# A nanobody against a clostridial nucleotidyltransferase domain

The site on this nucleotidyltransferase domain-containing protein from Clostridia is a largely helical surface where exposed hydrophobic side chains lie beside acidic ones. A binder has to cover the greasy part without burying the neighboring charges unpartnered. All structures and effects here are predicted, and no binding measurements are involved.

Target sequence: MALPYTLDQLQARLIPVFSRNRVRRATLFGSYSQGKATAQSDVDLLVDSGLHGLQFFGLLEDVCSSLECKVDLTDVKDVIPNSKIDQEIQRTGVLIYEQ

Starting nanobody: EVQLVESGGGLVQPGGSLRLSCAASDYTFSLLTLGWYRQAPGKGREFVAAISRPGIILYADSVKGRFTISRDNSKNTVYLQMNSLRAEDTAVYYCAATRSVRLGWDYWGQGTQVTVSS

Structure prediction before any mutation:
Amino acid sequence: MALPYTLDQLQARLIPVFSRNRVRRATLFGSYSQGKATAQSDVDLLVDSGLHGLQFFGLLEDVCSSLECKVDLTDVKDVIPNSKIDQEIQRTGVLIYEQ
Amino acid sequence: EVQLVESGGGLVQPGGSLRLSCAASDYTFSLLTLGWYRQAPGKGREFVAAISRPGIILYADSVKGRFTISRDNSKNTVYLQMNSLRAEDTAVYYCAATRSVRLGWDYWGQGTQVTVSS
Repeated sequence: MALPYTLDQLQARLIPVFSRNRVRRATLFGSYSQGKATAQSDVDLLVDSGLHGLQFFGLLEDVCSSLECKVDLTDVKDVIPNSKIDQEIQRTGVLIYEQ
Repeated sequence: EVQLVESGGGLVQPGGSLRLSCAASDYTFSLLTLGWYRQAPGKGREFVAAISRPGIILYADSVKGRFTISRDNSKNTVYLQMNSLRAEDTAVYYCAATRSVRLGWDYWGQGTQVTVSS
């Protein structure tokens, strides 16, 4: 599969993972959401997963296995209001999955 | 088909250190997620640490900052470096392995005893 992924390719790979892990919502942000991704770009994802500890570790493992590029996965519970990541998500975020 | 053998346990004083090893018998070791659990007498098995195939690491809060998990795929071995040991760390320590944490742990070792006592 040629990198960078298109949005459709990302969704096709990720929706089954999010569904079976009962992720509530997922938002793409950063370079992929802005159409500026390169072959070396991370896929930046914000999830509302409801998962903690080992179960969240399992979700991350599944996402990393479904994509053949580097993934940066953050849960909504870990976002500090008004942090740089919060501002980036607000500025560039695109909802790609919702239950 | 995957056999896991722990070693490195023993008796140590509080504040001391031990390094546990878990050797795997399987040439597919690099495909596995590895973990450490522990069980004190009369208690359930408790998660300690995990390291995924790509190297993502998770620690239980009770050991964070004191224990370090690592793996050496060339030796089919996962390690647990335990520093600043406390009496409550006394337990049998088990190595575990799986292809996917979401599906549970497939393989377990027989355990190695760690005793922290003055």

Numbering runs sequentially along each chain, with no antibody scheme. At the start, binder T33, A50, S52, I56, L58 and V101 surround target F57, while binder F47, L58 and V101 touch target L54. Binder T33 and the V101 backbone hydrogen-bond to target E61, and binder R102 forms a salt bridge with target D62.

Each candidate is built on the incumbent, the best design so far, and compared with it. Swaps always refer to the binder.

## CDR2 along the target helix

The first candidate is P54W/I57F. Binder P54 has no steady target contact, and I57 only grazes target F57. With the starting design as the baseline, the pair sharply raises predicted affinity and becomes the incumbent. W54 lies against target C64, S65, E68 and C69 and hydrogen-bonds to S65, while binder F57 stays peripheral. Binder S100 also gains a hydrogen bond to target D62. The indole's new footprint is the likeliest cause, though neither swap is tested alone.

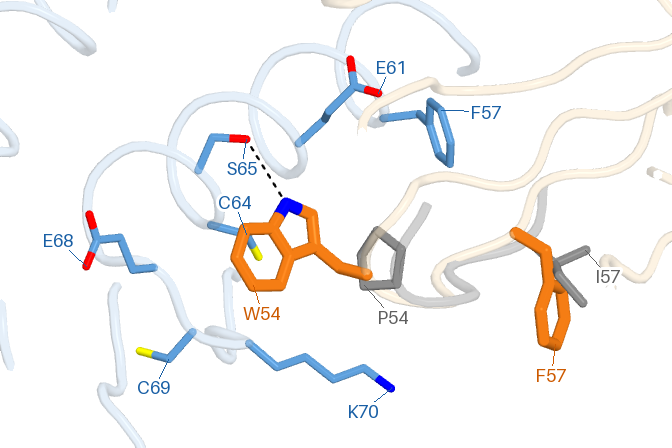
P54W/I57F near target F57, C64, S65, E68 and C69, with old side chains gray, new ones orange and target residues blue. These views use one predicted model apiece and draw its polar contacts as dashes; the text follows the consensus of the predictions, so the two can differ.

F57Y adds a hydroxyl to the binder ring that grazes the target's own F57. As modeled, it appears to leave binding about the same, and the incumbent stays. The tyrosine is just as marginal, so its hydroxyl probably has little to gain or disturb.

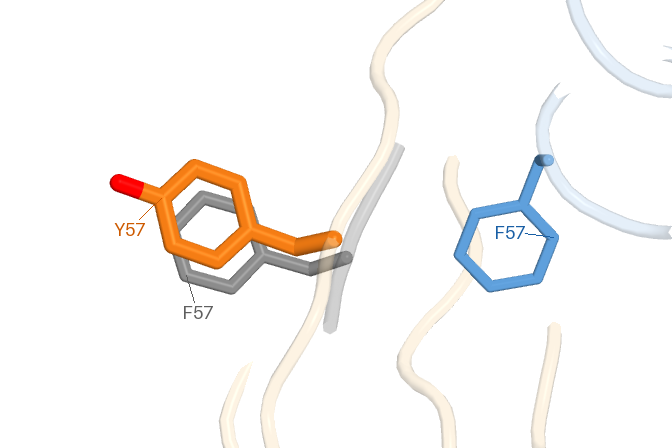
Binder F57Y beside target F57.

## The surface around target L54 and F57

In A50S/F57W/V101D, the old A50 rests on target F57 and binder F57 skims it. V101 touches target L54, F57 and G58, with its backbone bonded to E61. This variant is predicted to be a much weaker binder than the incumbent. No reliable pose emerges. An aspartate between hydrophobic and acidic neighbors is a plausible culprit, but the other swaps may contribute.

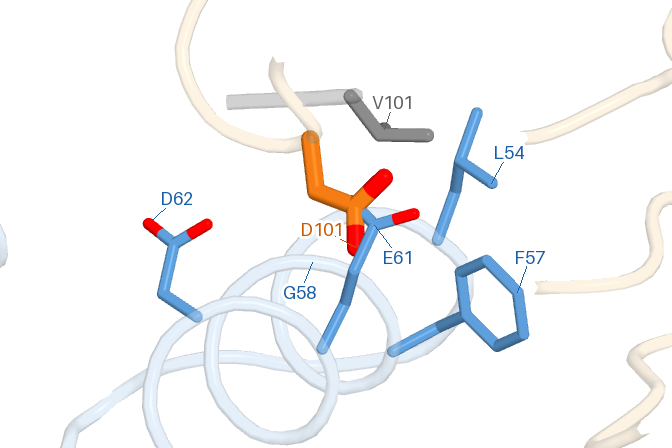
V101D laid onto the earlier design's pose, near target L54, F57, G58, E61 and D62.

L34M/W54R/L58D replaces L34, which has no steady contact, W54, which covers the patch around target C64, and L58, which meets target G53, L54 and F57. Swapping these in is expected to leave a far weaker binder. Its placement is uncertain, but trading two hydrophobic contacts for charges could explain the loss.

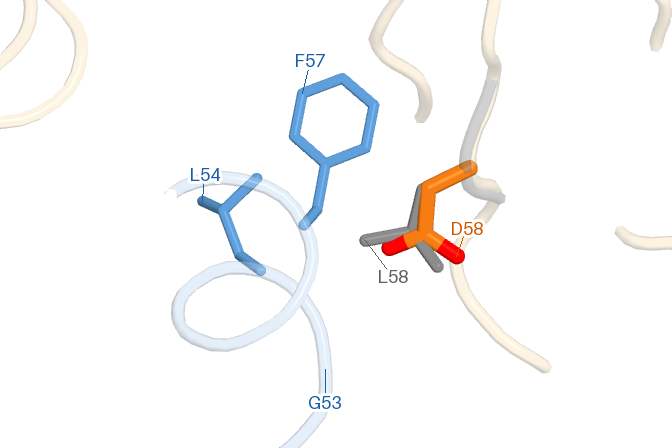
L58D laid onto the earlier design's pose, near target G53, L54 and F57.

T33K/W54H/L58T changes the same W54 and L58, plus T33, which touches target F57 and hydrogen-bonds to E61. The variant loses much of its predicted affinity and has no trustworthy pose. Histidine and threonine offer less nonpolar surface, and lysine may be too long for the threonine's place, even beside an acid.

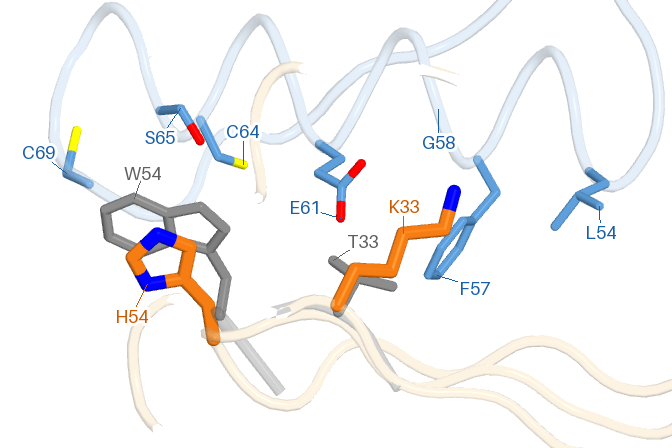
W54H and T33K laid onto the earlier design's pose, near target F57, E61, C64 and S65.

V101Y alone enlarges the residue that touches target L54, F57 and G58 and bonds to E61 through its backbone. Binding is evaluated computationally, and the swap hurts it badly. Tyrosine keeps all three packing partners, but the backbone bond disappears, as does the bond from binder S100 to target D62. The ring probably displaces CDR3 from its polar anchors.

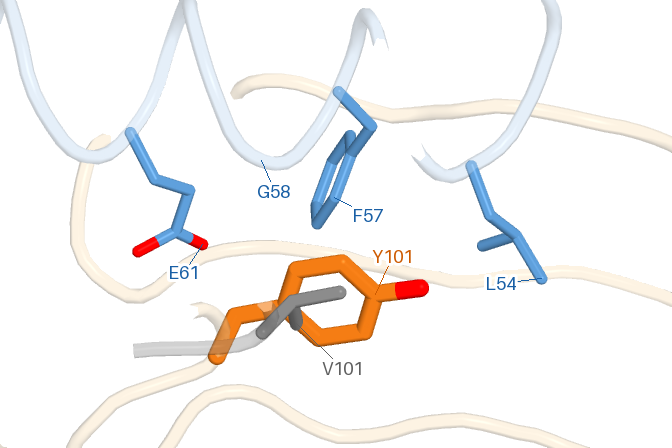
V101Y against target L54, F57, G58 and E61.

T33E/A50W alters two small residues on target F57, with T33 also bonded to E61. Against the incumbent, the pair greatly lowers predicted affinity. The complex cannot be modeled with confidence. Glutamate could repel target E61, and tryptophan could overfill the alanine's space.

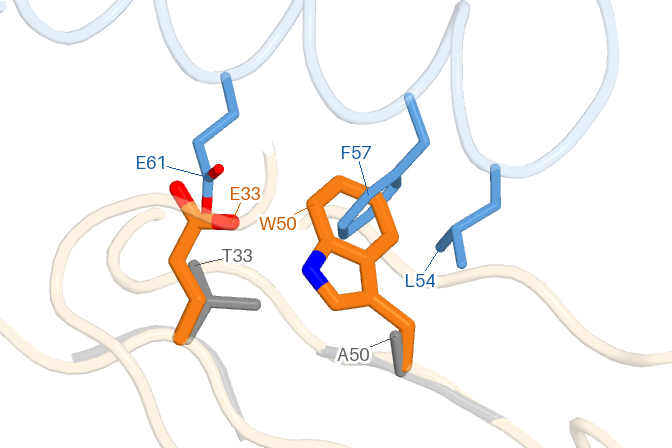
T33E/A50W laid onto the earlier design's pose, near target L54, F57 and E61.

## CDR2 and the loop at target K70 and V71

I56N puts an amide where isoleucine packs against target F57 and L60. In the model it appears to enhance binding, and this candidate becomes the incumbent. N56 touches target L60 and K70 and hydrogen-bonds to the V71 backbone. Binder W54 now reaches K70 too, although a few contacts elsewhere lapse, including that of binder S100 with target D62. Asparagine likely helps by satisfying a loop backbone group that a hydrocarbon cannot.

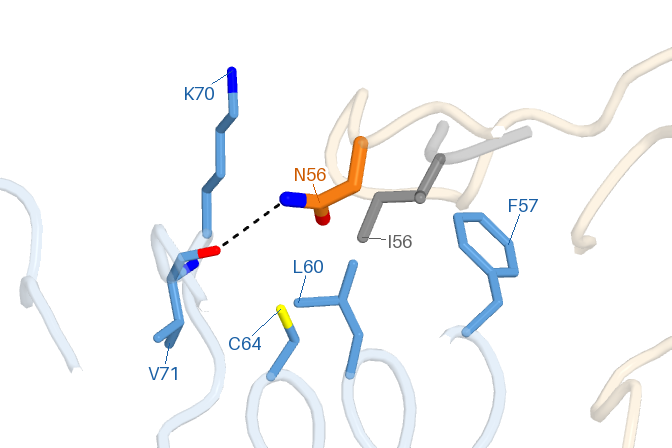
I56N among target F57, L60, C64, K70 and V71.

S52P/G55N/L58I changes S52 on target F57, G55 at the fringe of target K70, and L58 on target G53, L54 and F57. The variant is computed to bind far more weakly than the incumbent. With no dependable pose, the cause is open. Adding proline and removing glycine could reshape CDR2, and isoleucine branches differently from leucine.

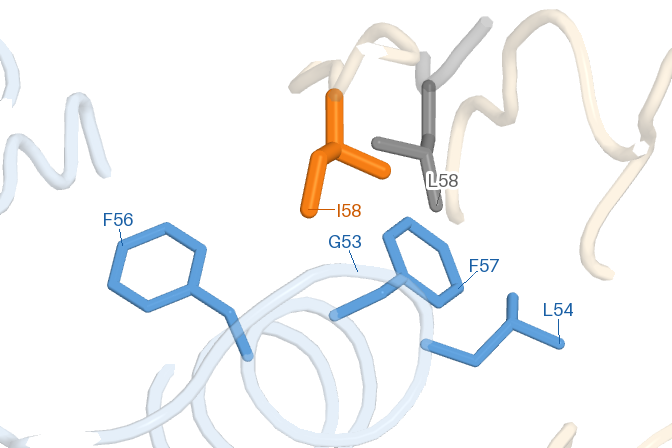
L58I near target G53, L54, F56 and F57.

## CDR3 and the acidic side of the helix

F57Y/R102K/L103E involves the peripheral binder F57, an L103 with no steady contact, and R102. That arginine bridges to target D62, rests on G58, and hydrogen-bonds to N21 and the G58 backbone. Swapping in the three is predicted to give a stronger binder, which takes over as incumbent. K102 keeps these contacts except the backbone bond, Y57 remains marginal, and E103 finds no steady partner. The contacts do not explain the gain. F57Y was neutral earlier, which points toward CDR3 without separating its two swaps.

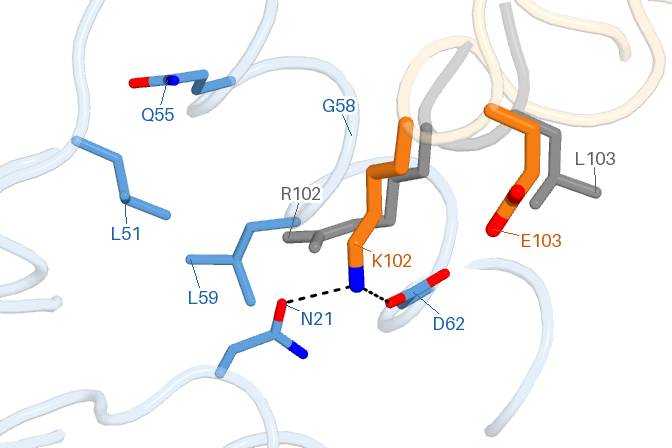
R102K/L103E near target N21, Q55, G58, L59 and D62.

L58Y/V101K replaces the leucine on target G53, L54 and F57 and the valine now touching F57 and E61. The variant loses a great deal of modeled affinity. Y58 keeps the leucine's partners. K101 touches target E61 and hydrogen-bonds to S65, but gives up F57 and the backbone bond to E61. Binder W54 and N56 also leave target K70, suggesting that the longer side chains shift the whole fit.

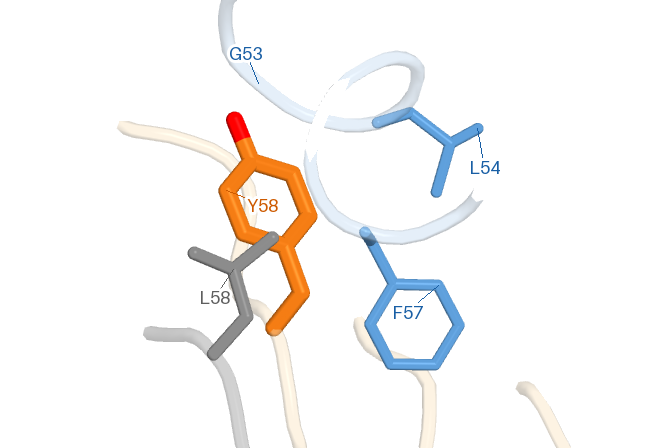
L58Y against target G53, L54 and F57.

## The hydrophobic center

A50F puts a ring in place of the methyl resting on target F57. In the computed evaluation, it hurts binding severely. F50 reaches both target L54 and F57, but binder F47 and L58 lose L54. The ring seems to wedge its neighbors away from the surface they covered.

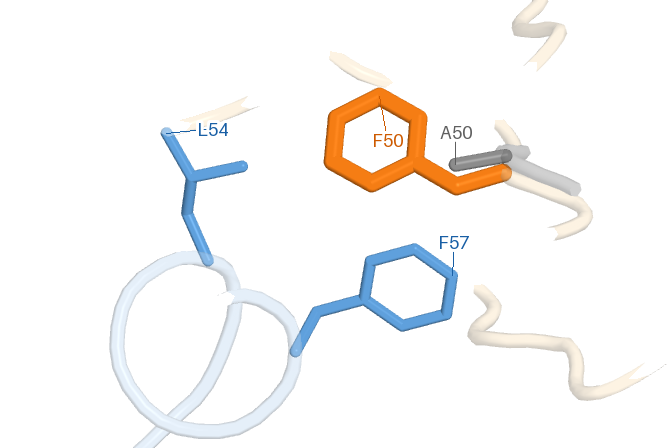
A50F against target L54 and F57.

I51L/L58R changes I51, which barely reaches target F57, and L58, which covers target G53, L54 and F57. Relative to the incumbent, predicted affinity falls steeply. L51 stays marginal, while R58 keeps G53 and F57 but loses L54. A charged group on this nonpolar patch is the likelier problem, though it is not isolated.

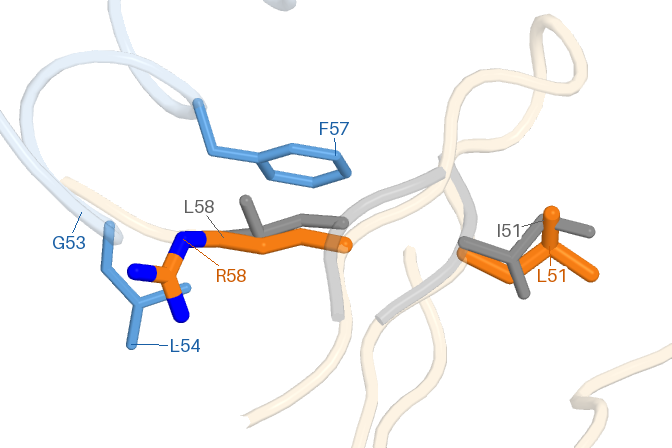
L58R and I51L near target G53, L54 and F57.

## Contacts around target E61 and D62

V101M/K102E replaces the valine on target F57 and E61 and the lysine that engages target N21, G58 and D62. The modeled pair appears to impair binding. M101 packs against F57, G58 and E61 without the backbone bond. E102 finds a salt bridge with target R20 but sits close to the like-charged D62, and binder N56 loses its bond to target V71. The new bridge apparently does not repay these costs.

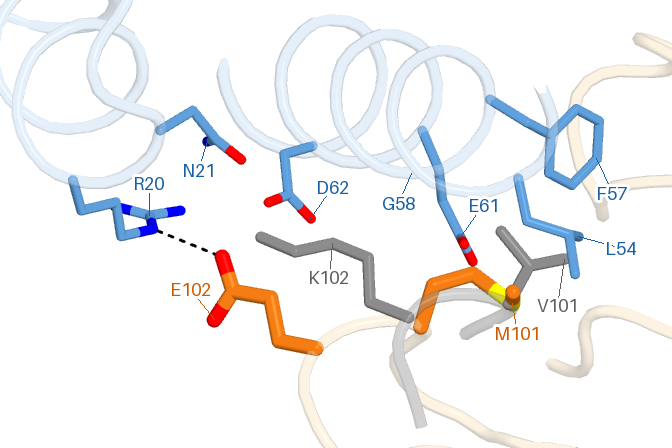
V101M/K102E near target R20, N21, F57, G58, E61 and D62.

V101R brings a positive charge to the position that packs on target F57 and bonds through its backbone to E61. This variant is predicted to be far weaker than the incumbent. Arginine only brushes target G58, E61 and D62, and the hydrogen bonds to E61 from this backbone, to V71 from binder N56 and to N21 from binder K102 all disappear. Compact fit seems to matter more here than complementary charge.

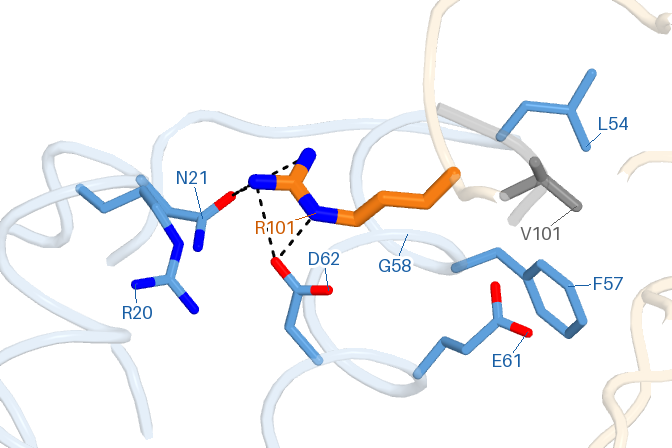
V101R near target F57, G58, E61 and D62.

## Side chains flanking target F57 and G58

A50I replaces the alanine on target F57 with a branched side chain. Swapping it in should leave about an equally good binder by prediction, so the incumbent stays. I50 adds contact with target L54 as binder L58 loses it. This looks like an even trade, and unlike phenylalanine it leaves binder F47 on L54.

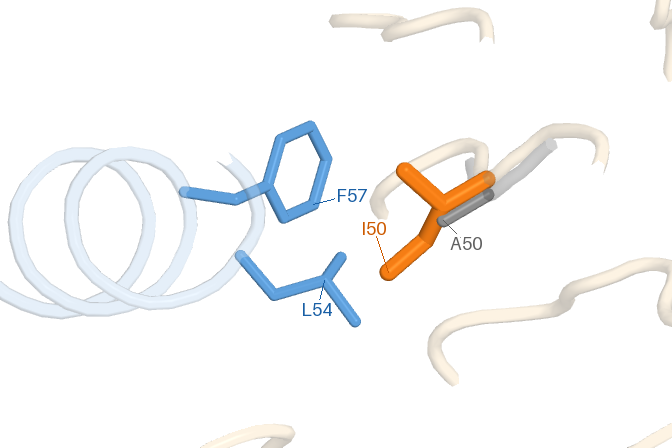
A50I against target L54 and F57.

K102A removes the side chain that bonds to target N21, rests on G58 and pairs with D62. The variant loses predicted affinity. Alanine barely reaches E61 and D62, and binder N56 also loses its bond to target V71. The lysine's polar contacts probably help hold the wider pose.

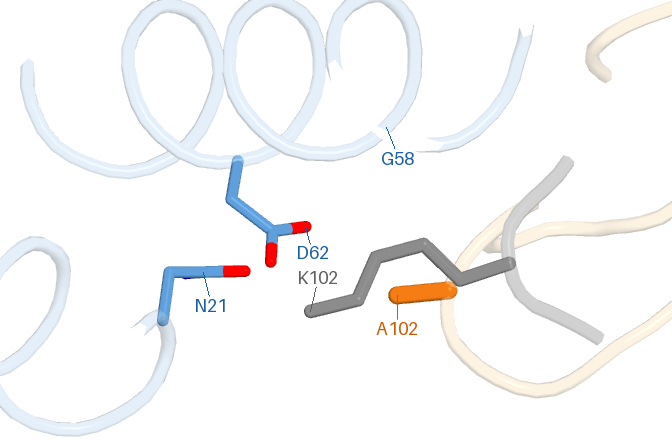
K102A near target N21, G58 and D62.

N56I restores isoleucine where asparagine touches target F57, L60 and K70 and bonds to the V71 backbone. Evaluated in the model, the swap hurts binding badly. Isoleucine keeps all three packing partners but cannot form the hydrogen bond, and binder W54 slips off K70. Together with the earlier I56N, this suggests that the amide is what counts.

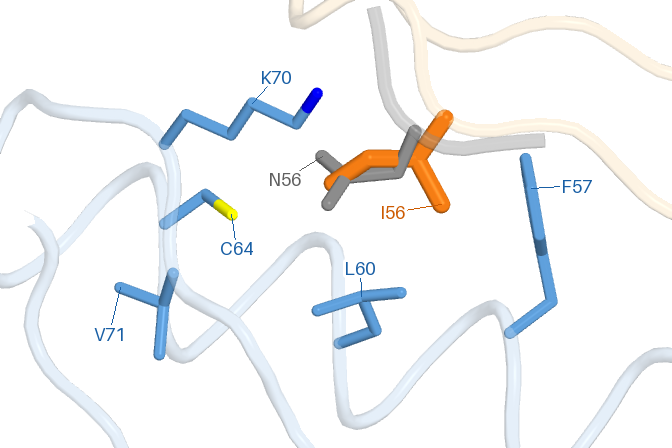
N56I among target F57, L60, C64, K70 and V71.

S52R lengthens a small residue that packs on target F57. With the incumbent as the baseline, it sharply lowers predicted affinity. No convincing pose remains, plausibly because arginine has no room so close to the target's ring.

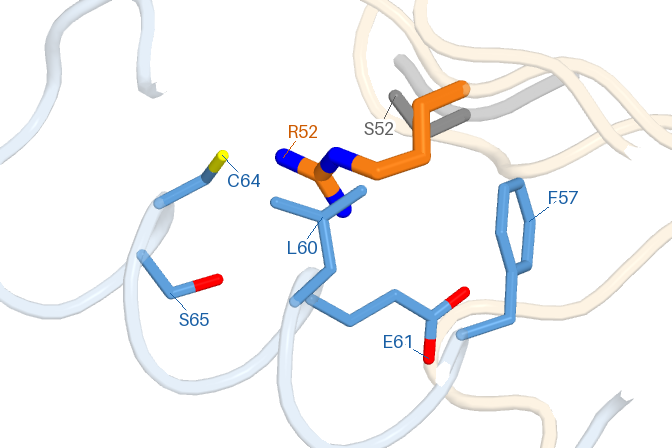
S52R near target F57, L60, E61, C64 and S65.

## The assembled interface

The best design comes from the F57Y/R102K/L103E candidate and differs from the start by P54W/I56N/I57Y/R102K/L103E. It is predicted to bind far better than the starting nanobody, with a confidently modeled interface.

Final nanobody: EVQLVESGGGLVQPGGSLRLSCAASDYTFSLLTLGWYRQAPGKGREFVAAISRWGNYLYADSVKGRFTISRDNSKNTVYLQMNSLRAEDTAVYYCAATRSVKEGWDYWGQGTQVTVSS

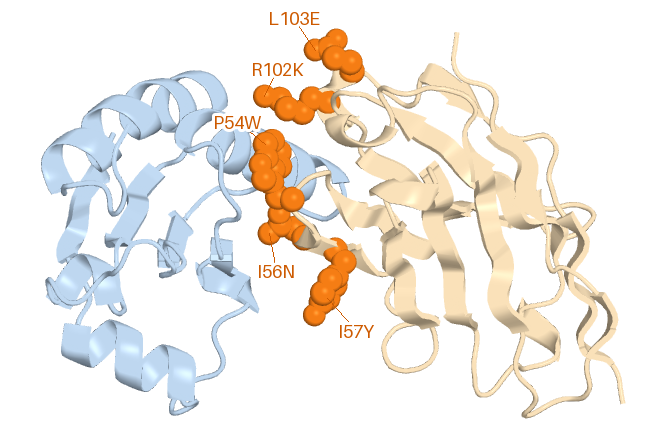
The whole final complex, with the target pale blue, the binder pale orange and side chains that differ from the start as orange spheres.

The predictions favor a close, uncharged fit around target L54 and F57, supplied by binder F47, A50, S52, L58 and V101. Position 50 accepts alanine or isoleucine but not phenylalanine. Position 52 does far better with serine than arginine, and 101 far better with valine than tyrosine or arginine. Leucine is the safest choice at 58, although its replacements all come with other swaps.

Around that center, the models favor tryptophan at binder 54 over target C64, S65 and C69, and asparagine at 56 to bond with the target V71 backbone. They also favor a positive side chain at 102, here lysine, facing target D62 and N21. Target E61 is best left its hydrogen bonds from binder T33 and the V101 backbone. Binder 57 and 103 contribute little direct contact. The changes to avoid are bulk or charge against the hydrophobic center, and extra packing that costs a backbone hydrogen bond.